# Shaping a minibinder against a HAD family hydrolase

The binder covers a surface of the target where an aromatic strand runs between helices and loops bearing charged and polar groups. The target is a HAD family hydrolase from unclassified Bacteroidota, and the binder is a 63-residue miniprotein. All structures and binding effects described here are computed, and none is measured.

Target sequence: MVKAIIFDWGDTLMRDFKQYSGPMAYWEKVELIEGAEHLLKSLSQNYVLCVATNAGDSDTSLMIKALERGNIHHYFKYFFSSKDLGYSKPNPLFFKTIASYMNFAPQECMMIGNDYNKDIEGALSIGMKAIHFNETQSIVNNSKADYTVFKLKEIISILNS

Starting binder: MTPEEEGEQEEMFRRFKRIFEINVAAVPDEDLPFADVARIDDPDAADALLFERFLEGMERVFG

This is the structural model for those sequences.
Amino acid sequence: MVKAIIFDWGDTLMRDFKQYSGPMAYWEKVELIEGAEHLLKSLSQNYVLCVATNAGDSDTSLMIKALERGNIHHYFKYFFSSKDLGYSKPNPLFFKTIASYMNFAPQECMMIGNDYNKDIEGALSIGMKAIHFNETQSIVNNSKADYTVFKLKEIISILNS
Amino acid sequence: MTPEEEGEQEEMFRRFKRIFEINVAAVPDEDLPFADVARIDDPDAADALLFERFLEGMERVFG
């Protein structure tokens, strides 16, 4: 039974604008992905929520500041950046370390992310469940994701039903 | 456990501790993982309990 949900950050919860550089906490603007706050609010009622990212310019503290700018930080109980974890997706140790810190078995965790290889295959490789948020509708041959969605709101009926 | 495996576990605990410290600074007390650890004033006692929590998580995932 899934008890914890791990969200990818960039282009899953908050838009990763290519024209900006440096940590998102300091960008001129931040923008939530459509439906992100509604999804987080709905799922926080029944699941432990966490956000985890492969760091570009943001360690965990800077990611939290960006989430505060988006006013969604308060939905999460755990926050992870690869800079502080010491491993990056799709390395199995990225996912195992997160599950270990939360004290959940991998089978109790669900990864939600937009990058099939890094997020979906990475999580599945250690026995987590996974939802592929395929906003761009890119083709993934023989996807192994438990679910594929094109809008975040679709996840609510999958997980809260 | 080999010396290399022992060294990797120690590195993992250092990262686990750093993640805990970051979350202590950012998460309200009622939502804080390991709030019992955060309330211990003696740093050696706090580290010992945190290490116990780390081992519990390692067993659940790696055991």
């Amino acid at each position: 039974m899934v008890k914890a949900i791990i969200f990818d950050w960039g282009d899953t919860l908050m838009r990763d604008f290519k024209q900006y550089s440096g940590p998102m906490a300091y960008w001129e603007k931040v923008e939530l992905i459509e439906g992100a706050e509604h999804l987080l609010k709905s799922l926080s009622q029944n699941y432990v929520l966490c956000v985890a990212t492969n760091a570009g310019d943001s360690d965990t503290s800077l990611m939290i500041k960006a989430l505060e700018r988006g006013n969604i930080h308060h939905y999460f109980k755990y926050f992870f950046s690869s800079k502080d974890l010491g491993y990056s997706k799709p390395n199995p140790l990225f996912f195992k370390t997160i599950a270990s810190y939360m004290n959940f078995a991998p089978q109790e965790c669900m990864m939600i992310g937009n990058d099939y290889n890094k997020d979906i295959e990475g999580a599945l490789s250690i026995g987590m469940k996974a939802i592929h948020f395929n906003e761009t509708q890119s083709i993934v041959n023989n996807s192994k994701a438990d679910y594929t969605v094109f809008k975040l709101k679709e996840i609510i009926s999958i997980l809260n039903s | 456990m080999t010396p290399e495996e022992e060294g990797e576990q120690e590195e993992m605990f250092r990262r686990f501790k750093r993640i805990f410290e970051i979350n202590v600074a950012a998460v309200p007390d009622e939502d804080l993982p390991f709030a019992d650890v955060a309330r211990i004033d003696d740093p050696d006692a706090a580290d010992a309990l945190l290490f116990e929590r780390f081992l519990e998580g390692m067993e659940r995932v790696f055991g």

Changed residues always belong to the binder, and the residues they touch belong to the target.

## Helix 1 and the loop

Trial 1 combines I19->V, P33->A and G57->A. I19 rests on target F80, L85 and Y101, P33 lies against Y78, and the G57 backbone hydrogen-bonds to S100. After these changes, the binder is predicted to gain affinity over the starting design, and all three are kept. V19 trades L85 for D84, while A57 retains its bond. A33 adds a backbone hydrogen bond to Y78, plausibly because alanine has the amide hydrogen that proline lacks.

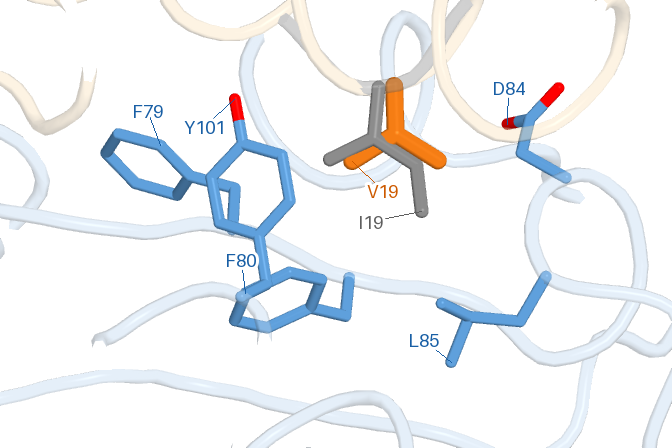
I19->V beside target F80, D84, L85 and Y101, with the old side chain gray, the new one orange and target residues blue. Each close-up shows one of several predicted models, with close polar atoms joined by dashes; the description keeps to bonds found in a majority of the models.

Trial 2 makes L32->P and A33->G, where both residues lie against Y78 and A33 also bonds to it. The pair leaves a weaker predicted binder than the best design so far. P32 only grazes K77, and G33 loses the backbone bond, suggesting that the loop no longer sits properly on the strand.

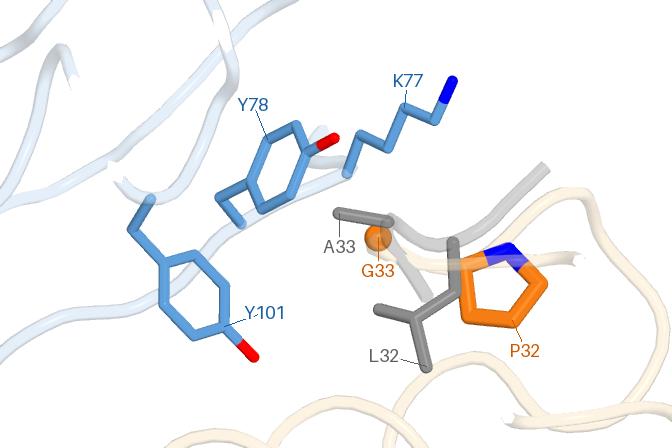
A33->G and L32->P near target K77, Y78 and Y101.

Trial 3 examines R18->H, V19->F, V27->W and A33->F. R18 forms a salt bridge with D84, V19 touches F80, D84 and Y101, V27 meets K77 and F79, and A33 bonds to Y78. Predicted binding is greatly diminished. H18 loses the salt bridge, F19 reaches Y78, W27 finds no stable partner, and F33 moves to N103. These rings may be too bulky for their sites.

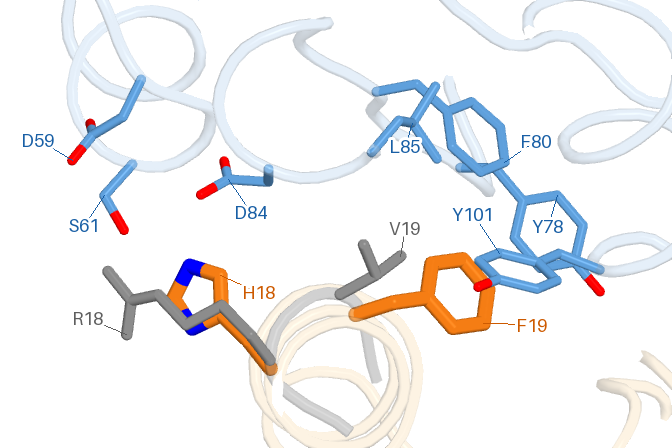
V19->F and R18->H near target Y78, F80, D84 and Y101.

## The Y101 patch and the strand edge

Trial 4 introduces F16->W and F34->I, replacing two rings that rest on target Y101. If these changes were made, binding would probably be compromised. Both new residues still touch Y101, so the contacts offer no clear explanation.

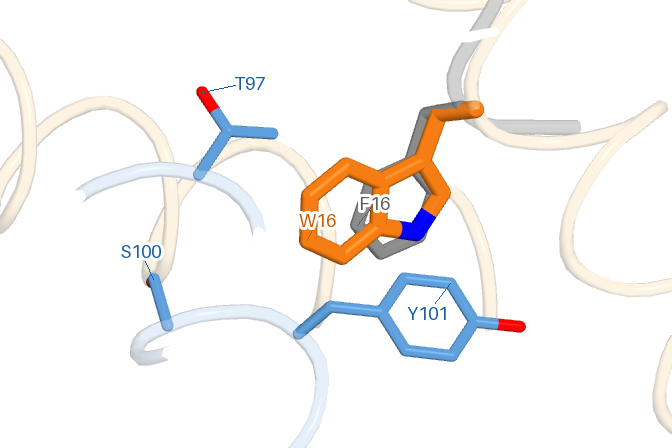
F16->W beside target T97, S100 and Y101.

Trial 5 pairs R15->V, at a contact with G86, with F34->M, at Y101. After these changes, the model shows a large loss in affinity. V15 touches L85 and M34 stays on Y101, but the pose shifts and binder R18 loses its salt bridge to D84, a likely cost.

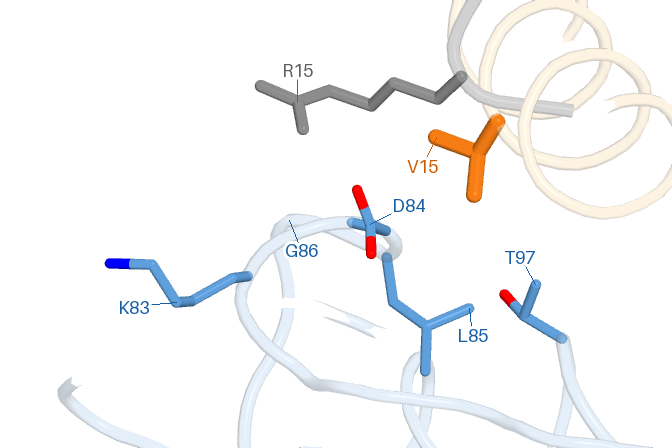
R15->V near target D84, L85 and G86.

Trial 6 makes V27->N and F34->L, where V27 lies against K77 and F79, and F34 against Y101. This leaves a stronger predicted binder, and both changes are carried forward. L34 stays on Y101, while N27 hydrogen-bonds to the backbone of F76 and K77. Its amide may satisfy exposed backbone groups that valine can only cover.

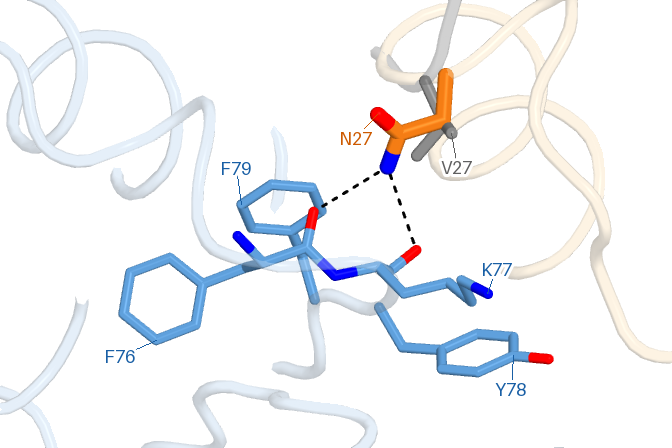
V27->N alongside target F76, K77, Y78 and F79.

Trial 7 examines the reversions N27->V, A33->P, L34->F and A57->G. N27 bonds to F76 and K77, A33 bonds to Y78 and touches M102, L34 meets Y101, and A57 bonds to S100. Computed binding is sharply diminished. F34 and G57 preserve their contacts, but V27 and P33 offer only packing, which points to the lost hydrogen bonds along the strand.

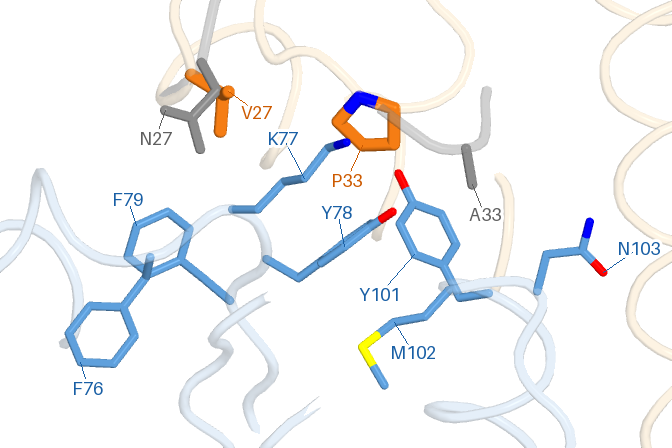
A33->P and N27->V near target F76, K77, Y78 and M102.

Trial 8 combines F16->Y, L32->A and L34->M. F16 and L34 flank Y101, and L32 covers K77 and Y78. With these changes, binding would probably be compromised. Y16 and M34 remain on Y101, but A32 loses touch and binder A33 gives up Y78 bonding and M102 packing, so the loop may be displaced.

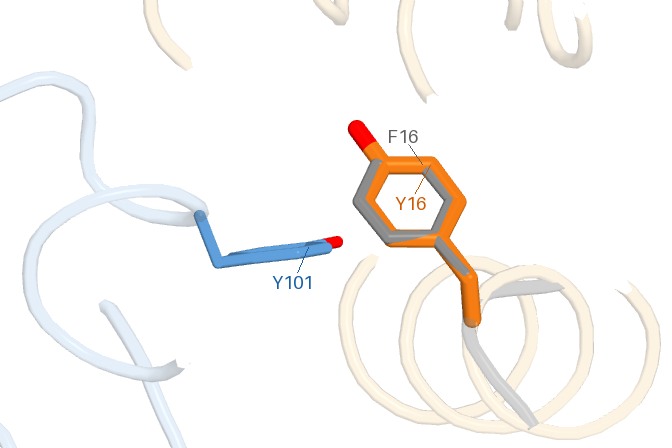
F16->Y beside target Y101.

## Helices 1 and 3

Trial 9 makes R15->K, F20->L, A57->L and F62->K. R15 touches G86 and bonds to the K83 backbone, F20 brushes Y101, A57 bonds to S100, and F62 rests on L93. Afterward, predicted affinity falls far below that of the best design so far. K15 and L57 still pack but lose their hydrogen bonds, and L20 remains marginal. K62 leaves L93, as might be expected of a charge at a nonpolar contact.

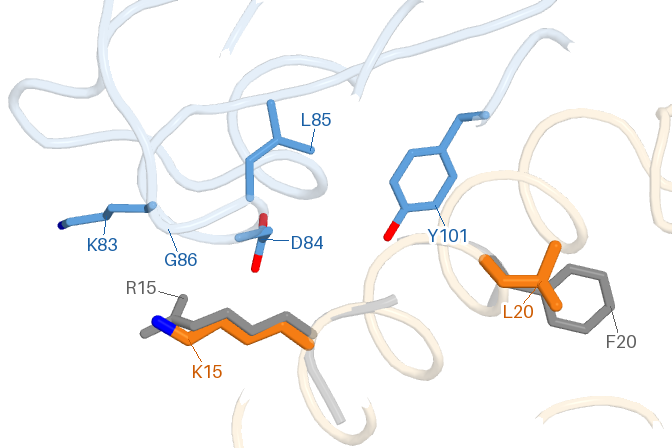
R15->K and F20->L near target K83, G86 and Y101.

Trial 10 introduces R18->Y, V19->T and A33->Q, altering the D84 salt bridge, the contact with F80, D84 and Y101, and the residue bonded to Y78. The set leaves a much weaker predicted binder. Q33 keeps the bond and extends to N103. The likelier costs are Y18, which cannot pair charges with D84, and T19, which brings a hydroxyl between the F80 and Y101 rings.

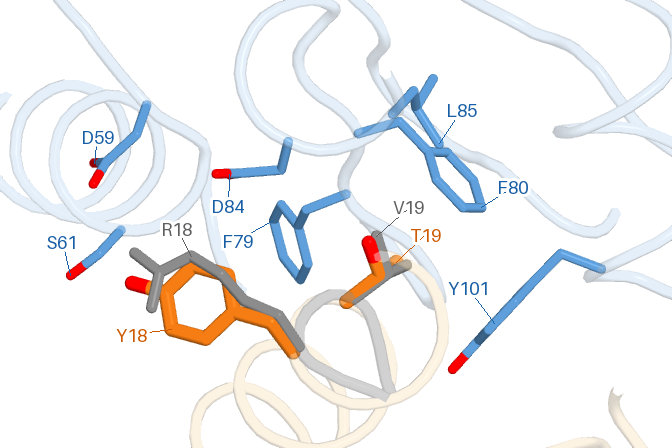
V19->T and R18->Y near target F80, D84 and Y101.

Trial 11 examines V19->I, V24->T, E30->N and L32->G. V19 touches F80, D84 and Y101, V24 has no stable partner, E30 grazes K77, and L32 covers K77 and Y78. Predicted binding is enhanced, and all four are kept. I19 regains L85, T24 stays free, and N30 and G32 merely skim K77 and Y78. Fuller packing or a more relaxed loop could contribute, although trial 1 improved while removing the same isoleucine.

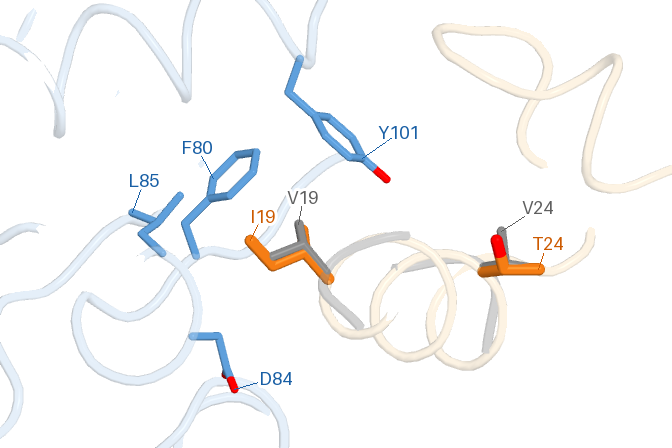
V19->I and V24->T with target F80, D84, L85 and Y101.

Trial 12 pairs A57->P, at the backbone bond to S100, with V61->W, at a contact with K96. If these were adopted, binding would probably suffer. W61 moves to F104, A105 and P106, while P57 and binder R60 lose their hydrogen bonds to S100. Proline and the large indole may unseat helix 3.

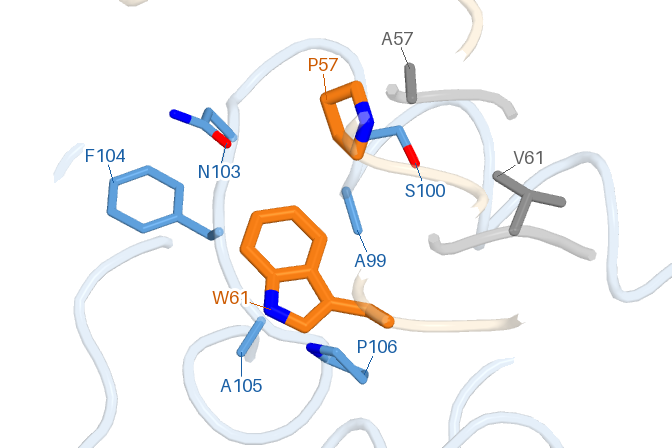
V61->W and A57->P near target S100, F104 and P106, with the old binder laid onto the new pose.

Trial 13 makes A26->F and N27->Q, where A26 sits on F79 and N27 bonds to F76 and K77. After these changes, the binder shows a predicted loss in affinity. F26 meets I64 instead, and Q27 keeps the F76 bond but only packs against K77. Both may be too long for this edge.

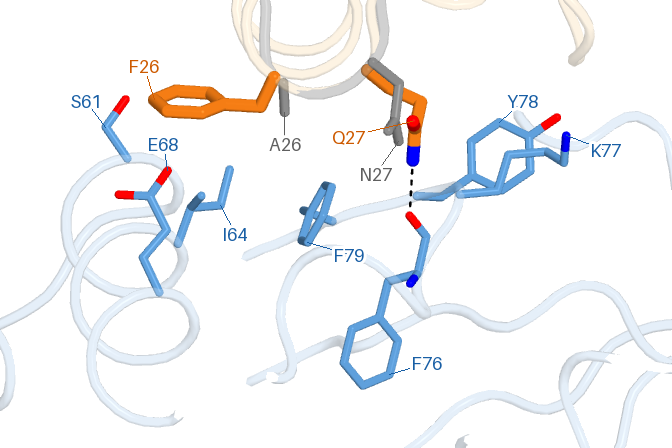
N27->Q and A26->F near target I64, F76, K77 and F79.

Trial 14 combines F16->A and F62->M, removing the rings on Y101 and L93. This leaves a far weaker binder in the model. M62 still reaches L93, but A16 makes no lasting contact and binder A57 loses its S100 bond. Uncovering Y101 is a plausible cause.

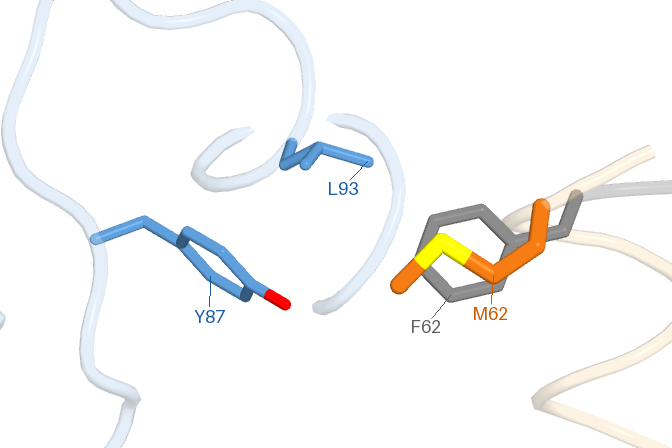
F62->M beside target Y87 and L93.

## The loop and its flanking helices

Trial 15 examines N27->V, N30->E, G32->L and L34->F. N27 bonds to F76 and K77, N30 and G32 skim K77 and Y78, and L34 meets Y101. Predicted binding is diminished. F34 stays on Y101, and E30 and L32 find no stable partners. V27 packs on K77 and F79 without bonding, and binder A33 loses its Y78 bond, again implicating the strand hydrogen bonds.

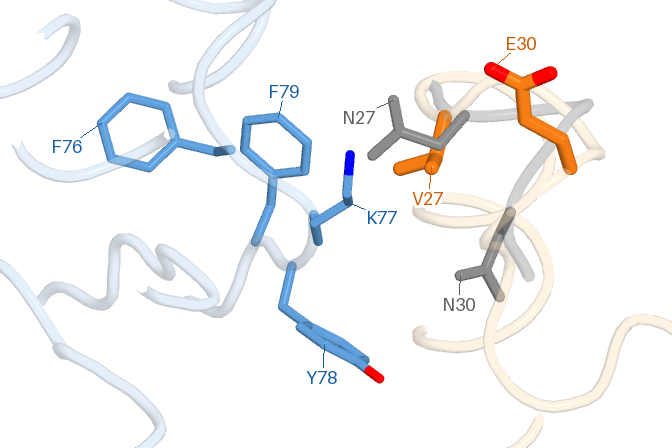
N27->V and N30->E near target F76, K77 and F79.

Trial 16 introduces F20->M, A26->M, N27->L and L34->Y. F20 and L34 border Y101, A26 sits on F79, and N27 bonds to F76 and K77. With these changes, binding would probably be severely compromised. M20 and Y34 gain hydrogen bonds to Y101, but these apparently cannot offset M26 moving to I64 and L27 giving up the asparagine's bonds.

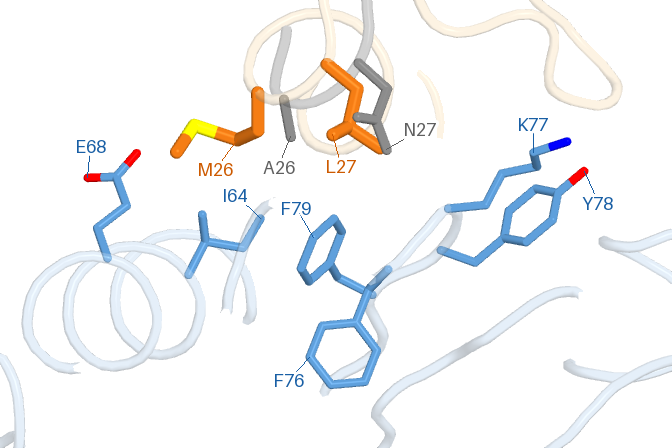
N27->L and A26->M near target I64, F76, K77 and F79.

Trial 17 makes N23->L, N30->S, L34->M and F62->L. N23 hydrogen-bonds to the F79 backbone, N30 skims K77 and Y78, L34 meets Y101, and F62 meets L93. After these changes, predicted affinity drops steeply. The binder cannot be placed reliably, so its new contacts are unknown, although a leucine side chain cannot reproduce the N23 bond.

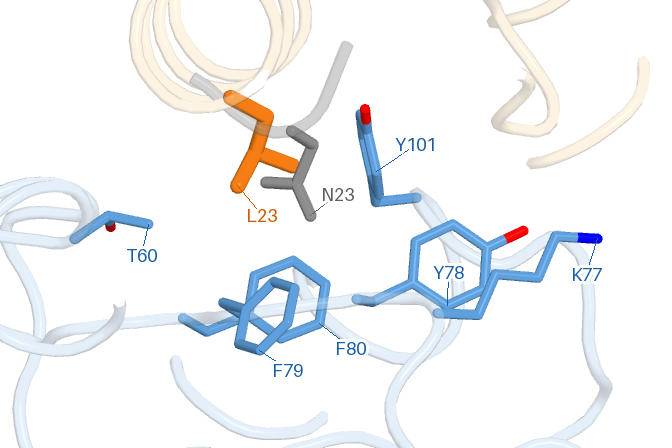
N23->L near target Y78, F79 and F80.

Trial 18 pairs R15->F, at G86, with R60->Q, which replaces an arginine hydrogen-bonded to S100 and N103. The pair leaves a much weaker predicted binder. F15 still touches G86, but Q60 scarcely reaches S100, suggesting that arginine's length and hydrogen-bond donors matter there.

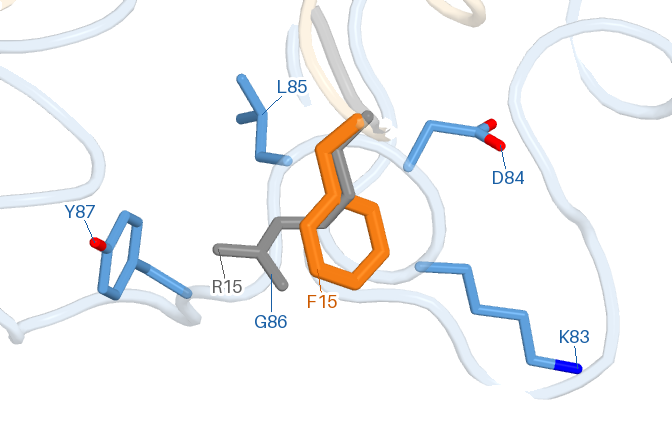
R15->F near target L85, G86 and Y87.

Trial 19 examines F16->I, F20->H, A26->M and L34->Q. F16 and L34 rest on Y101, F20 brushes it, and A26 sits on F79. Computed binding is greatly diminished. H20 and Q34 hydrogen-bond to Y101 and M26 adds I64, but I16 leaves Y101 and binder A33 loses Y78 and M102. The new polar contacts seem a poor exchange for that packing.

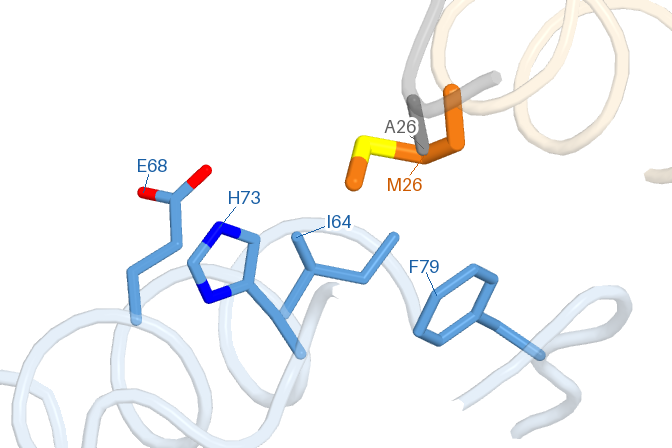
A26->M near target I64 and F79.

## What the target wants from a binder

The best design overall comes from trial 11. It is predicted to bind far better than the start, with a confidently modelled interface.

Final binder: MTPEEEGEQEEMFRRFKRIFEINTAANPDNDGALADVARIDDPDAADALLFERFLEAMERVFG

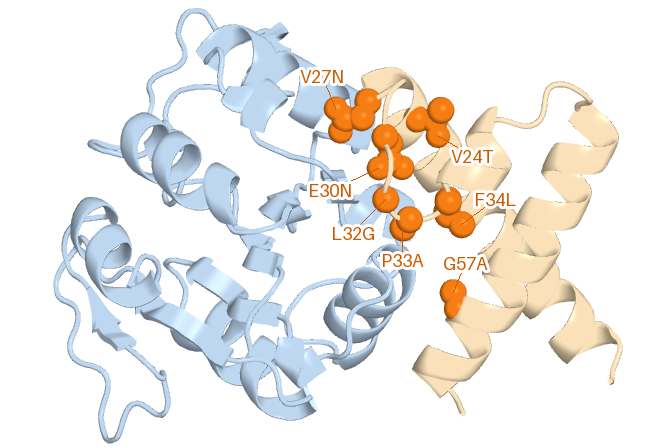
The final complex, with the target pale blue, the binder pale orange and side chains that differ from the start as orange spheres.

Because the changes come in groups, individual preferences remain inferences. Along the strand, the predictions favor hydrogen bonding: binder N23 and N27 engage the backbone of target F79, F76 and K77, and the A33 backbone engages Y78, with a small A26 on F79. Around target Y101, they favor nonpolar side chains, with phenylalanine at binder position 16, isoleucine or valine at 19 and leucine at 34.

At the margins, the predictions favor arginine at binder position 15 beside target G86, at 18 against D59 and D84, and at 60 against S100 and N103. Helix 3 also rests on A57 at S100, V61 at K96 and F62 at L93. The predictions disfavor sets that put bulky residues at 26 or 27, put proline at 33 or 57, remove the ring at 16 or replace these arginines.